Variants of a minibinder against a TNase-like domain-containing protein

The target was a TNase-like domain-containing protein from Alphaproteobacteria.

Target sequence: MTRPTPLRRRWLAFVALPLAAAGGFALWPDTGEAQGREDEDGTERALFPVCSGPVRVTCVVDGDTIWYRGTKIRIADIDTPEVTRPGCPRERELGRRATERLRQLLNAGAFRLETPPGGRTQDRFGRELRIITRGGQSLGNVLVSEGLAHRWGGSKRGWCGAART

Starting minibinder sequence: GGPTPEKRVENEAFLRRVMAMVAELMKSEDFDEMRRAKEEILAAFREHLRARGFTPAEIKEDVEDLEEALRKGDPDDTEKFLRYVLAQR

The two are predicted to dock like this:
């Protein structure tokens, strides 16, 4: 008997979306709305734009906050400078850099979402808490090494220098 | 337990006042105005928690979390956080 799997053969319809010209703003291929889902081994892959507008599925909010598959996630091992209501121009600038760098890191390949040490999965804001890794290495630590984040739980240094007092 | 019915009414009135101040913060684009608005909100929150019998350690932690929420500029998260804290006393 021949295998009747016509639904899997319908994937060719996704290949027929080469018209990113006029429809790129309205179509999902250019917005980075991803069909992200876990593999059997828990590896994730998706394209992350920077968030815009009220509808959020998969996008980067700032250097330590993302939306992924409709869930707001706080990256639990770091703090990054804020971009929306920062305390000073330097914080805004560093926050913009951290946001874009996180976007680049996420889009560069597969990653994993891991529960933080201690097993806590949500914060008091109802955001899910995760550490994002690739090959066993924290992507948050990359931001720390580049001066775009501080490690969570360390000395709480501001982003605005001596003016913070 | 949680707050008495009278304290819940007071907490709701406080929440409405702070969220109005948050709405004004969201309109500002000047850093000095944003800083002063955030400081005013945080001062009001600190005083309210003190009046509700929160310890100095609890107040420090909650004020730091509110400050982060205000910098992120998401009023819905800010309101959820405030309701969570105020539900305790």
């Amino acid at each position: 008997m021949t295998r009747p799997t016509p639904l899997r053969r319908r994937w060719l319809a996704f290949v027929a979306l080469p018209l990113a010209a006029a429809g790129g703003f309205a179509l999902w291929p250019d917005t980075g709305e991803a069909q992200g889902r876990e593999d059997e081994d828990g590896t994730e892959r998706a394209l992350f734009p920077v968030c815009s507008g009220p509808v959020r599925v998969t996008c980067v909010v700032d250097g330590d906050t993302i939306w992924y598959r409709g869930t707001k996630i706080r990256i639990a091992d770091i703090d990054t400078p804020e971009v929306t209501r920062p305390g000073c121009p330097r914080e805004r600038e560093l926050g913009r850099r951290a946001t874009e760098r996180l976007r680049q890191l996420l889009n560069a390949g597969a990653f994993r979402l891991e529960t933080p040490p201690g097993g806590r999965t949500q914060d008091r804001f109802g955001r899910e808490l995760r550490i994002i890794t690739r090959g066993g290495q924290s992507l948050g630590n990359v931001l720390v090494s580049e001066g775009l984040a501080h490690r969570w739980g360390g000395s709480k240094r501001g982003w605005c220098g001596a003016a913070r007092t | 337990g949680g707050p008495t019915p009278e304290k819940r009414v007071e907490n709701e009135a406080f929440l409405r006042r702070v969220m109005a101040m948050v709405a004004e913060l969201m309109k500002s684009e000047d850093f000095d105005e944003m800083r002063r608005a955030k400081e005013e909100i945080l001062a009001a929150f600190r005083e309210h928690l003190r009046a509700r019998g929160f310890t100095p350690a609890e107040i420090k932690e909650d004020v730091e979390d509110l400050e982060e929420a205000l910098r992120k500029g998401d009023p819905d998260d800010t309101e959820k956080f405030l309701r969570y804290v105020l539900a305790q006393r």

Every structure and binding outcome described here was predicted by computation, and none was measured.

The first variant, E68I in the binder's third helix, was predicted to weaken binding. E68 had formed a salt bridge with target R74, despite lying near the target's acidic D79 and E82. With isoleucine, the binder could not be placed reliably, which suggests that the salt bridge was worth more than relief from those like charges. The starting design remained the template, the best design so far and the basis for the next variant.

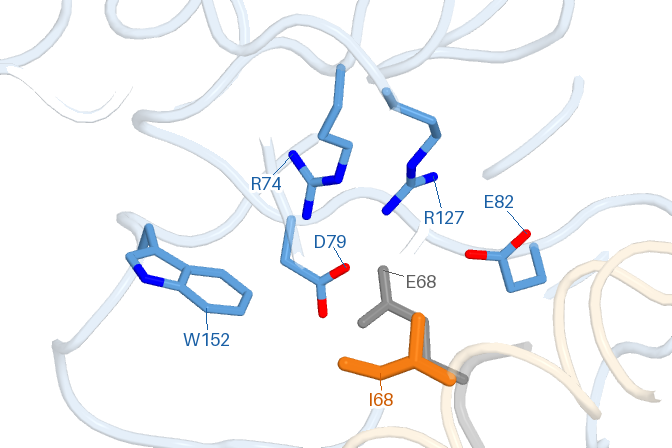
Binder mutation E68I, with the old side chain in gray, the new one in orange and target R74, D79, E82, R127 and W152 in blue. The close-ups each come from a single predicted structure, whose polar contacts are dashed; the discussion ignores those that don't recur across predictions.

D65W, a turn earlier on the same helix, weakened predicted binding sharply. The aspartate had paired with target R124, and the tryptophan variant gave no trustworthy model of the complex. A large, rigid ring may have been hard to accommodate there, so the lost charge need not have been the cause.

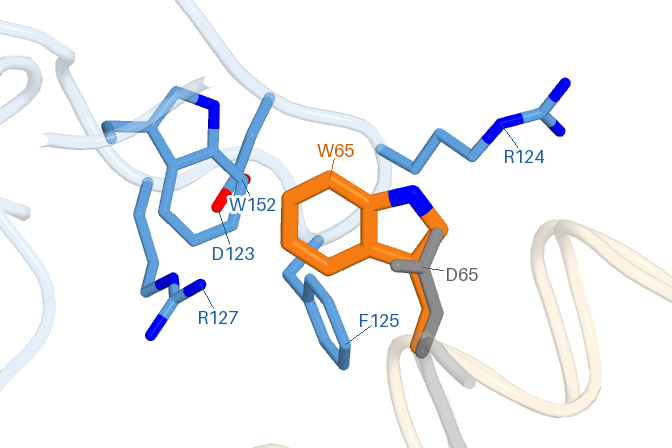
Binder mutation D65W beside target D123, R124, F125, R127 and W152.

F81I, in the binder's fourth helix, was predicted to strengthen binding. The phenylalanine had rested against target R124 and F125, whereas isoleucine met only F125. Binder Y84 now reached F125 as well, and binder A69 lost touch with it. The smaller side chain may have let this target loop settle better against the helix. This variant became the template.

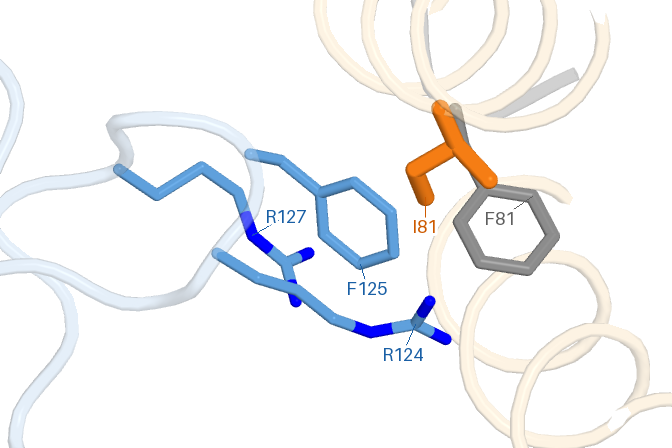
Binder mutation F81I with target R124, F125 and R127.

Combining L25Y in the binder's first helix with K38R in its second strengthened predicted binding. Y25 lay against target R85 and hydrogen-bonded to it through its backbone, as leucine had, while R38 kept lysine's hydrogen bond to the backbone of R85. Binder S28 gained a hydrogen bond to R85, hinting at a closer fit around that arginine. Neither mutation could be credited alone, and both were carried forward.

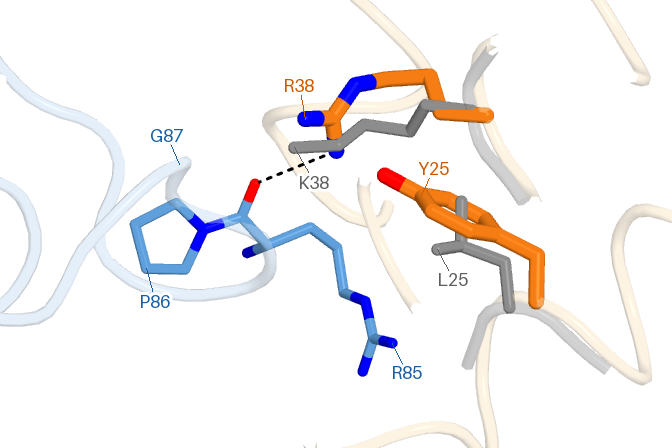
Binder mutations L25Y and K38R around target R85, P86 and G87.

With M34I in the second helix, predicted binding stayed about the same. Isoleucine took over methionine's packing against target R85, so either hydrophobic side chain seemed to serve. The newly gained bond from binder S28 and a backbone hydrogen bond between binder R71 and target R85 disappeared at no evident cost. The template kept M34.

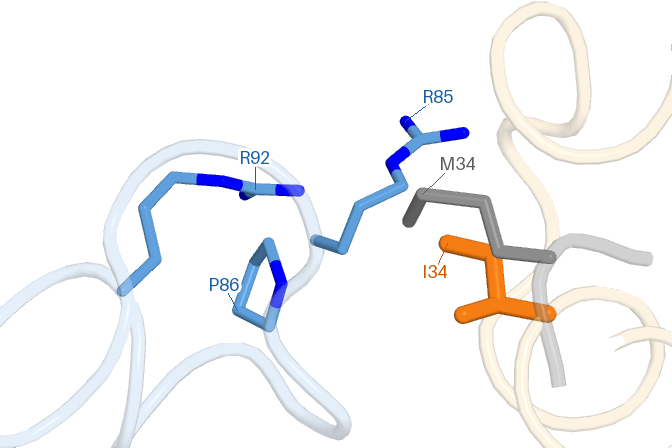
Binder mutation M34I near target R85, P86 and R92.

D74E, in the loop after the binder's third helix, made no real difference to predicted binding. Both acids formed a salt bridge with target K72, and the loop presumably absorbed the extra length of glutamate. The mutation was not adopted.

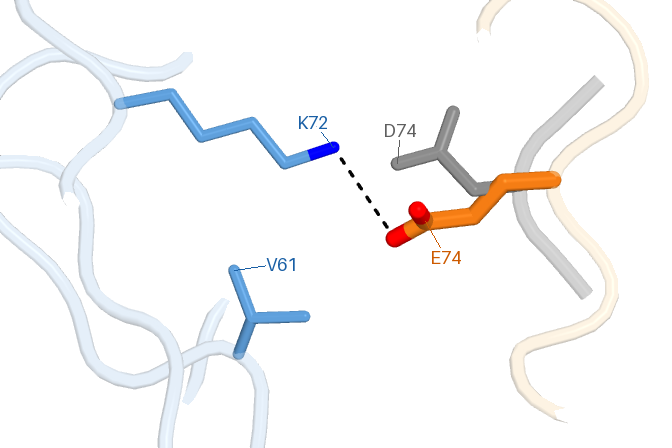
Binder mutation D74E with target V61 and K72.

D62Y, in the binder's third helix, left predicted binding essentially unchanged. A salt bridge with target R124 gave way to aromatic packing against R124 and F125. One kind of contact may have compensated for the other, and the template retained its aspartate.

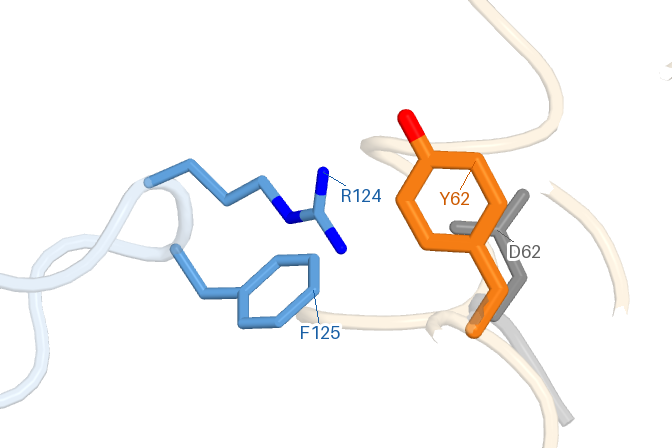
Binder mutation D62Y alongside target R124 and F125.

L70P, further along that helix, was predicted to weaken binding greatly. The leucine had only grazed target R85, yet the proline variant had no dependable bound arrangement. Proline lacks the backbone hydrogen that helical bonding requires, so it probably distorted the stretch carrying binder E68, R71 and K72. Leucine stayed.

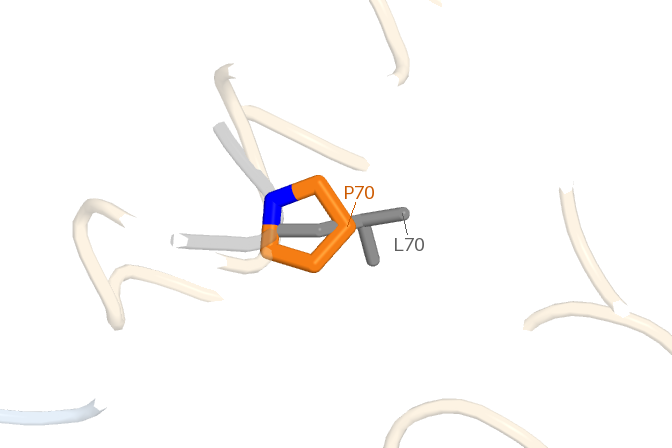
Binder mutation L70P, with no target residue near enough to be drawn.

For Y84F in the fourth helix, predicted binding was level with the template. Phenylalanine lay against target R124 and F125 just as tyrosine had, implying that the hydroxyl added little to this contact. Y84 was retained.

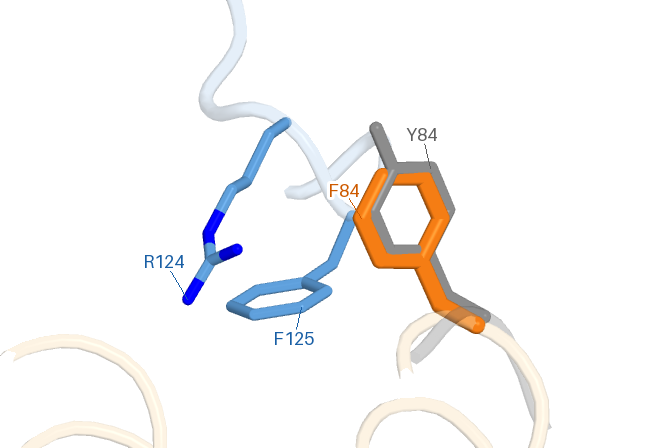
Binder mutation Y84F next to target R124 and F125.

Together, E68Y in the third helix and Y84S in the fourth were predicted to weaken binding. In the template, E68 formed salt bridges with target R74 and R127. Tyrosine offered hydrogen bonds to them instead and packed against target F125 and R127. Meanwhile, S84 only brushed target R124, where the old ring had covered both R124 and F125. The binder shifted, bringing its A69 and D77 onto F125 while its E61 and D65 lost their packing on that target loop. The lost charge, the lost ring or both could have been responsible, and neither mutation was kept.

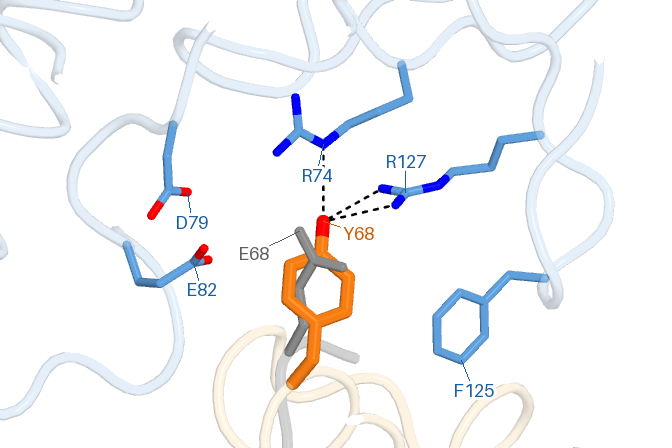
Binder mutation E68Y among target R74, D79, E82, F125 and R127.

D65V in the third helix had little effect on predicted binding. Valine gave up the salt bridge with target R124 but preserved the aspartate's contact with target F125. That bridge therefore appeared dispensable, making bulk the likelier problem with the earlier tryptophan. The template did not change.

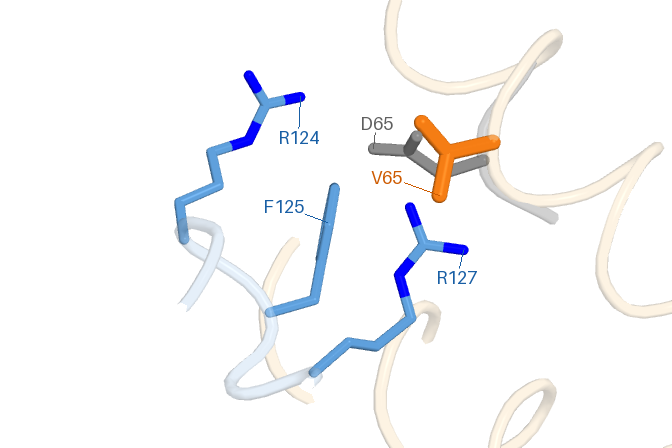
Binder mutation D65V with target R124, F125 and R127.

R71W, late in the third helix, brought a large drop in predicted binding. The arginine had formed a salt bridge with target E91, leaned against target E82 and shared a backbone hydrogen bond with target R85. No convincing complex emerged with tryptophan, whose broad, uncharged ring probably suited these acidic surroundings poorly. The variant was set aside.

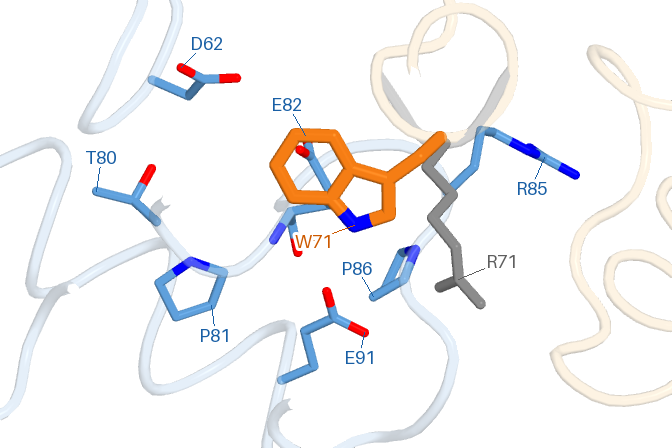
Binder mutation R71W, laid onto the template's pose, with target residues including E82, R85 and E91.

A variant carrying F31H in the binder's second helix and K72M in its third was predicted to bind far more weakly. F31 had nestled against target P86, C88, P89 and R92. Binder K72 had formed salt bridges with target D62, D64 and E82 and a hydrogen bond with target T65. The variant's position on the target was too uncertain to interpret. A more polar ring beside the prolines, a neutral chain among the acids or both might have caused the loss, and the pair was dropped.

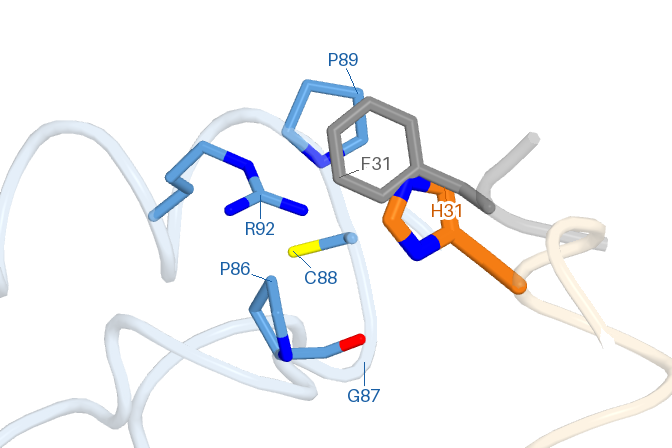
Binder mutation F31H beside target P86, G87, C88, P89 and R92.

On its own, binder K72S left predicted binding about where it was. Serine made only glancing contact with target E82 and T84, and the contacts did not explain why losing lysine's salt bridges cost so little. This cast suspicion on F31H in the preceding pair, although methionine and serine differ and F31H was never tried alone. The template kept lysine.

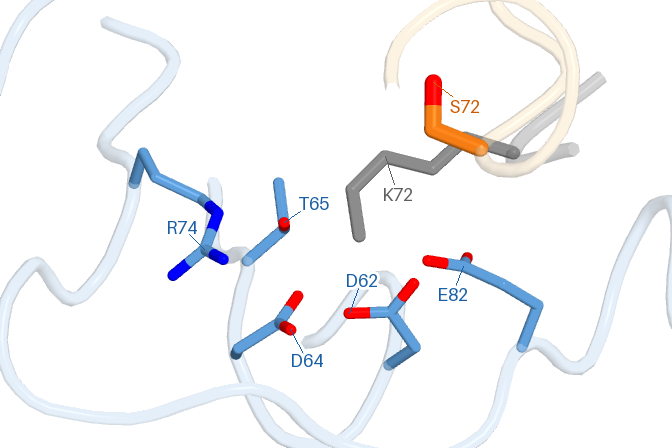
Binder mutation K72S with target D62, D64, T65, R74 and E82.

R38D reversed a charge in the second helix and was predicted to weaken binding. Arginine had hydrogen-bonded to the backbone of target R85, whereas aspartate formed a salt bridge with its side chain. R85 lost its hydrogen bonds to the backbone of binder Y25, M26 and S28, bonding instead to that of binder M34 and L70. The new acid seems to have drawn R85 out of a more favorable seat, and R38 stayed.

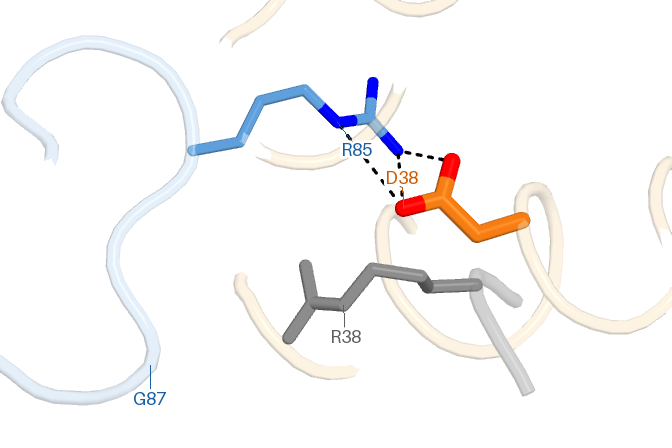
Binder mutation R38D near target R85 and G87.

K80L, in the fourth helix, was predicted to strengthen binding. The lysine had made no consistent contact with the target, while leucine packed against target F125 and R127. It plausibly extended the hydrophobic surface formed by binder I81 and Y84, and removing a positive charge near R127 may also have helped. The mutation joined the template.

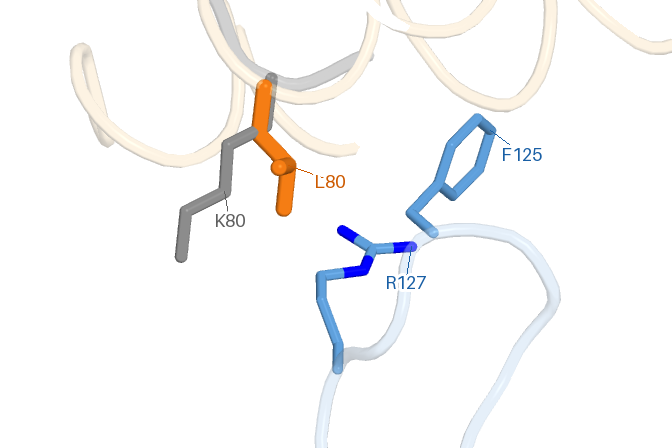
Binder mutation K80L with target F125 and R127.

The best design overall carried L25Y, K38R, K80L and F81I, and it was predicted to bind far more strongly than the start, with a confidently modelled interface.

Final minibinder sequence: GGPTPEKRVENEAFLRRVMAMVAEYMKSEDFDEMRRAREEILAAFREHLRARGFTPAEIKEDVEDLEEALRKGDPDDTELILRYVLAQR

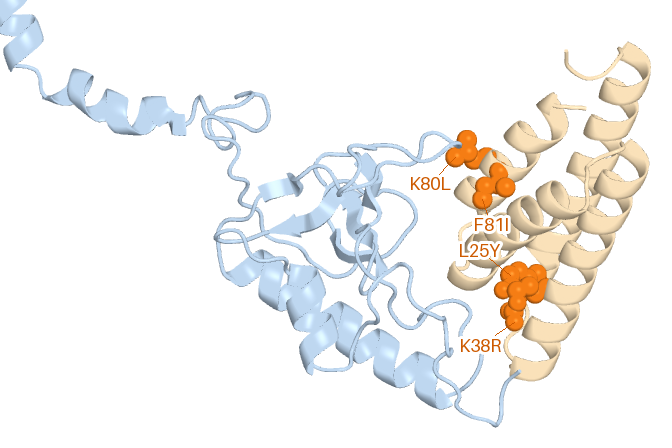
The whole final complex, with the target in pale blue, the binder in pale orange and the side chains that differ from the start as orange spheres.

Taken together, the predictions favored a binder that held two loop regions of the target. Around target R124, F125 and R127, they favored hydrophobic packing from the binder's fourth helix, with leucine at 80 and isoleucine at 81. Either tyrosine or phenylalanine served at 84. Around target R85, they favored hydrogen bonds from the binder backbone at 25, 26 and 28, the Y25 and R38 pair, and methionine or isoleucine at 34. Binder F31, against the neighboring target prolines, looked worth preserving, though the evidence was indirect.

Among the binder's charged residues, the strongest cases were for R71, facing target E91, and an acid at 68, facing target R74. The salt bridges from binder D62, D65 and K72 could each be given up singly with little predicted change, and either acid suited binder position 74. The predictions argued against tryptophan at binder positions 65 and 71, proline within the third helix at 70, and an acid at 38, where a new salt bridge came at the expense of the original backbone hold on target R85.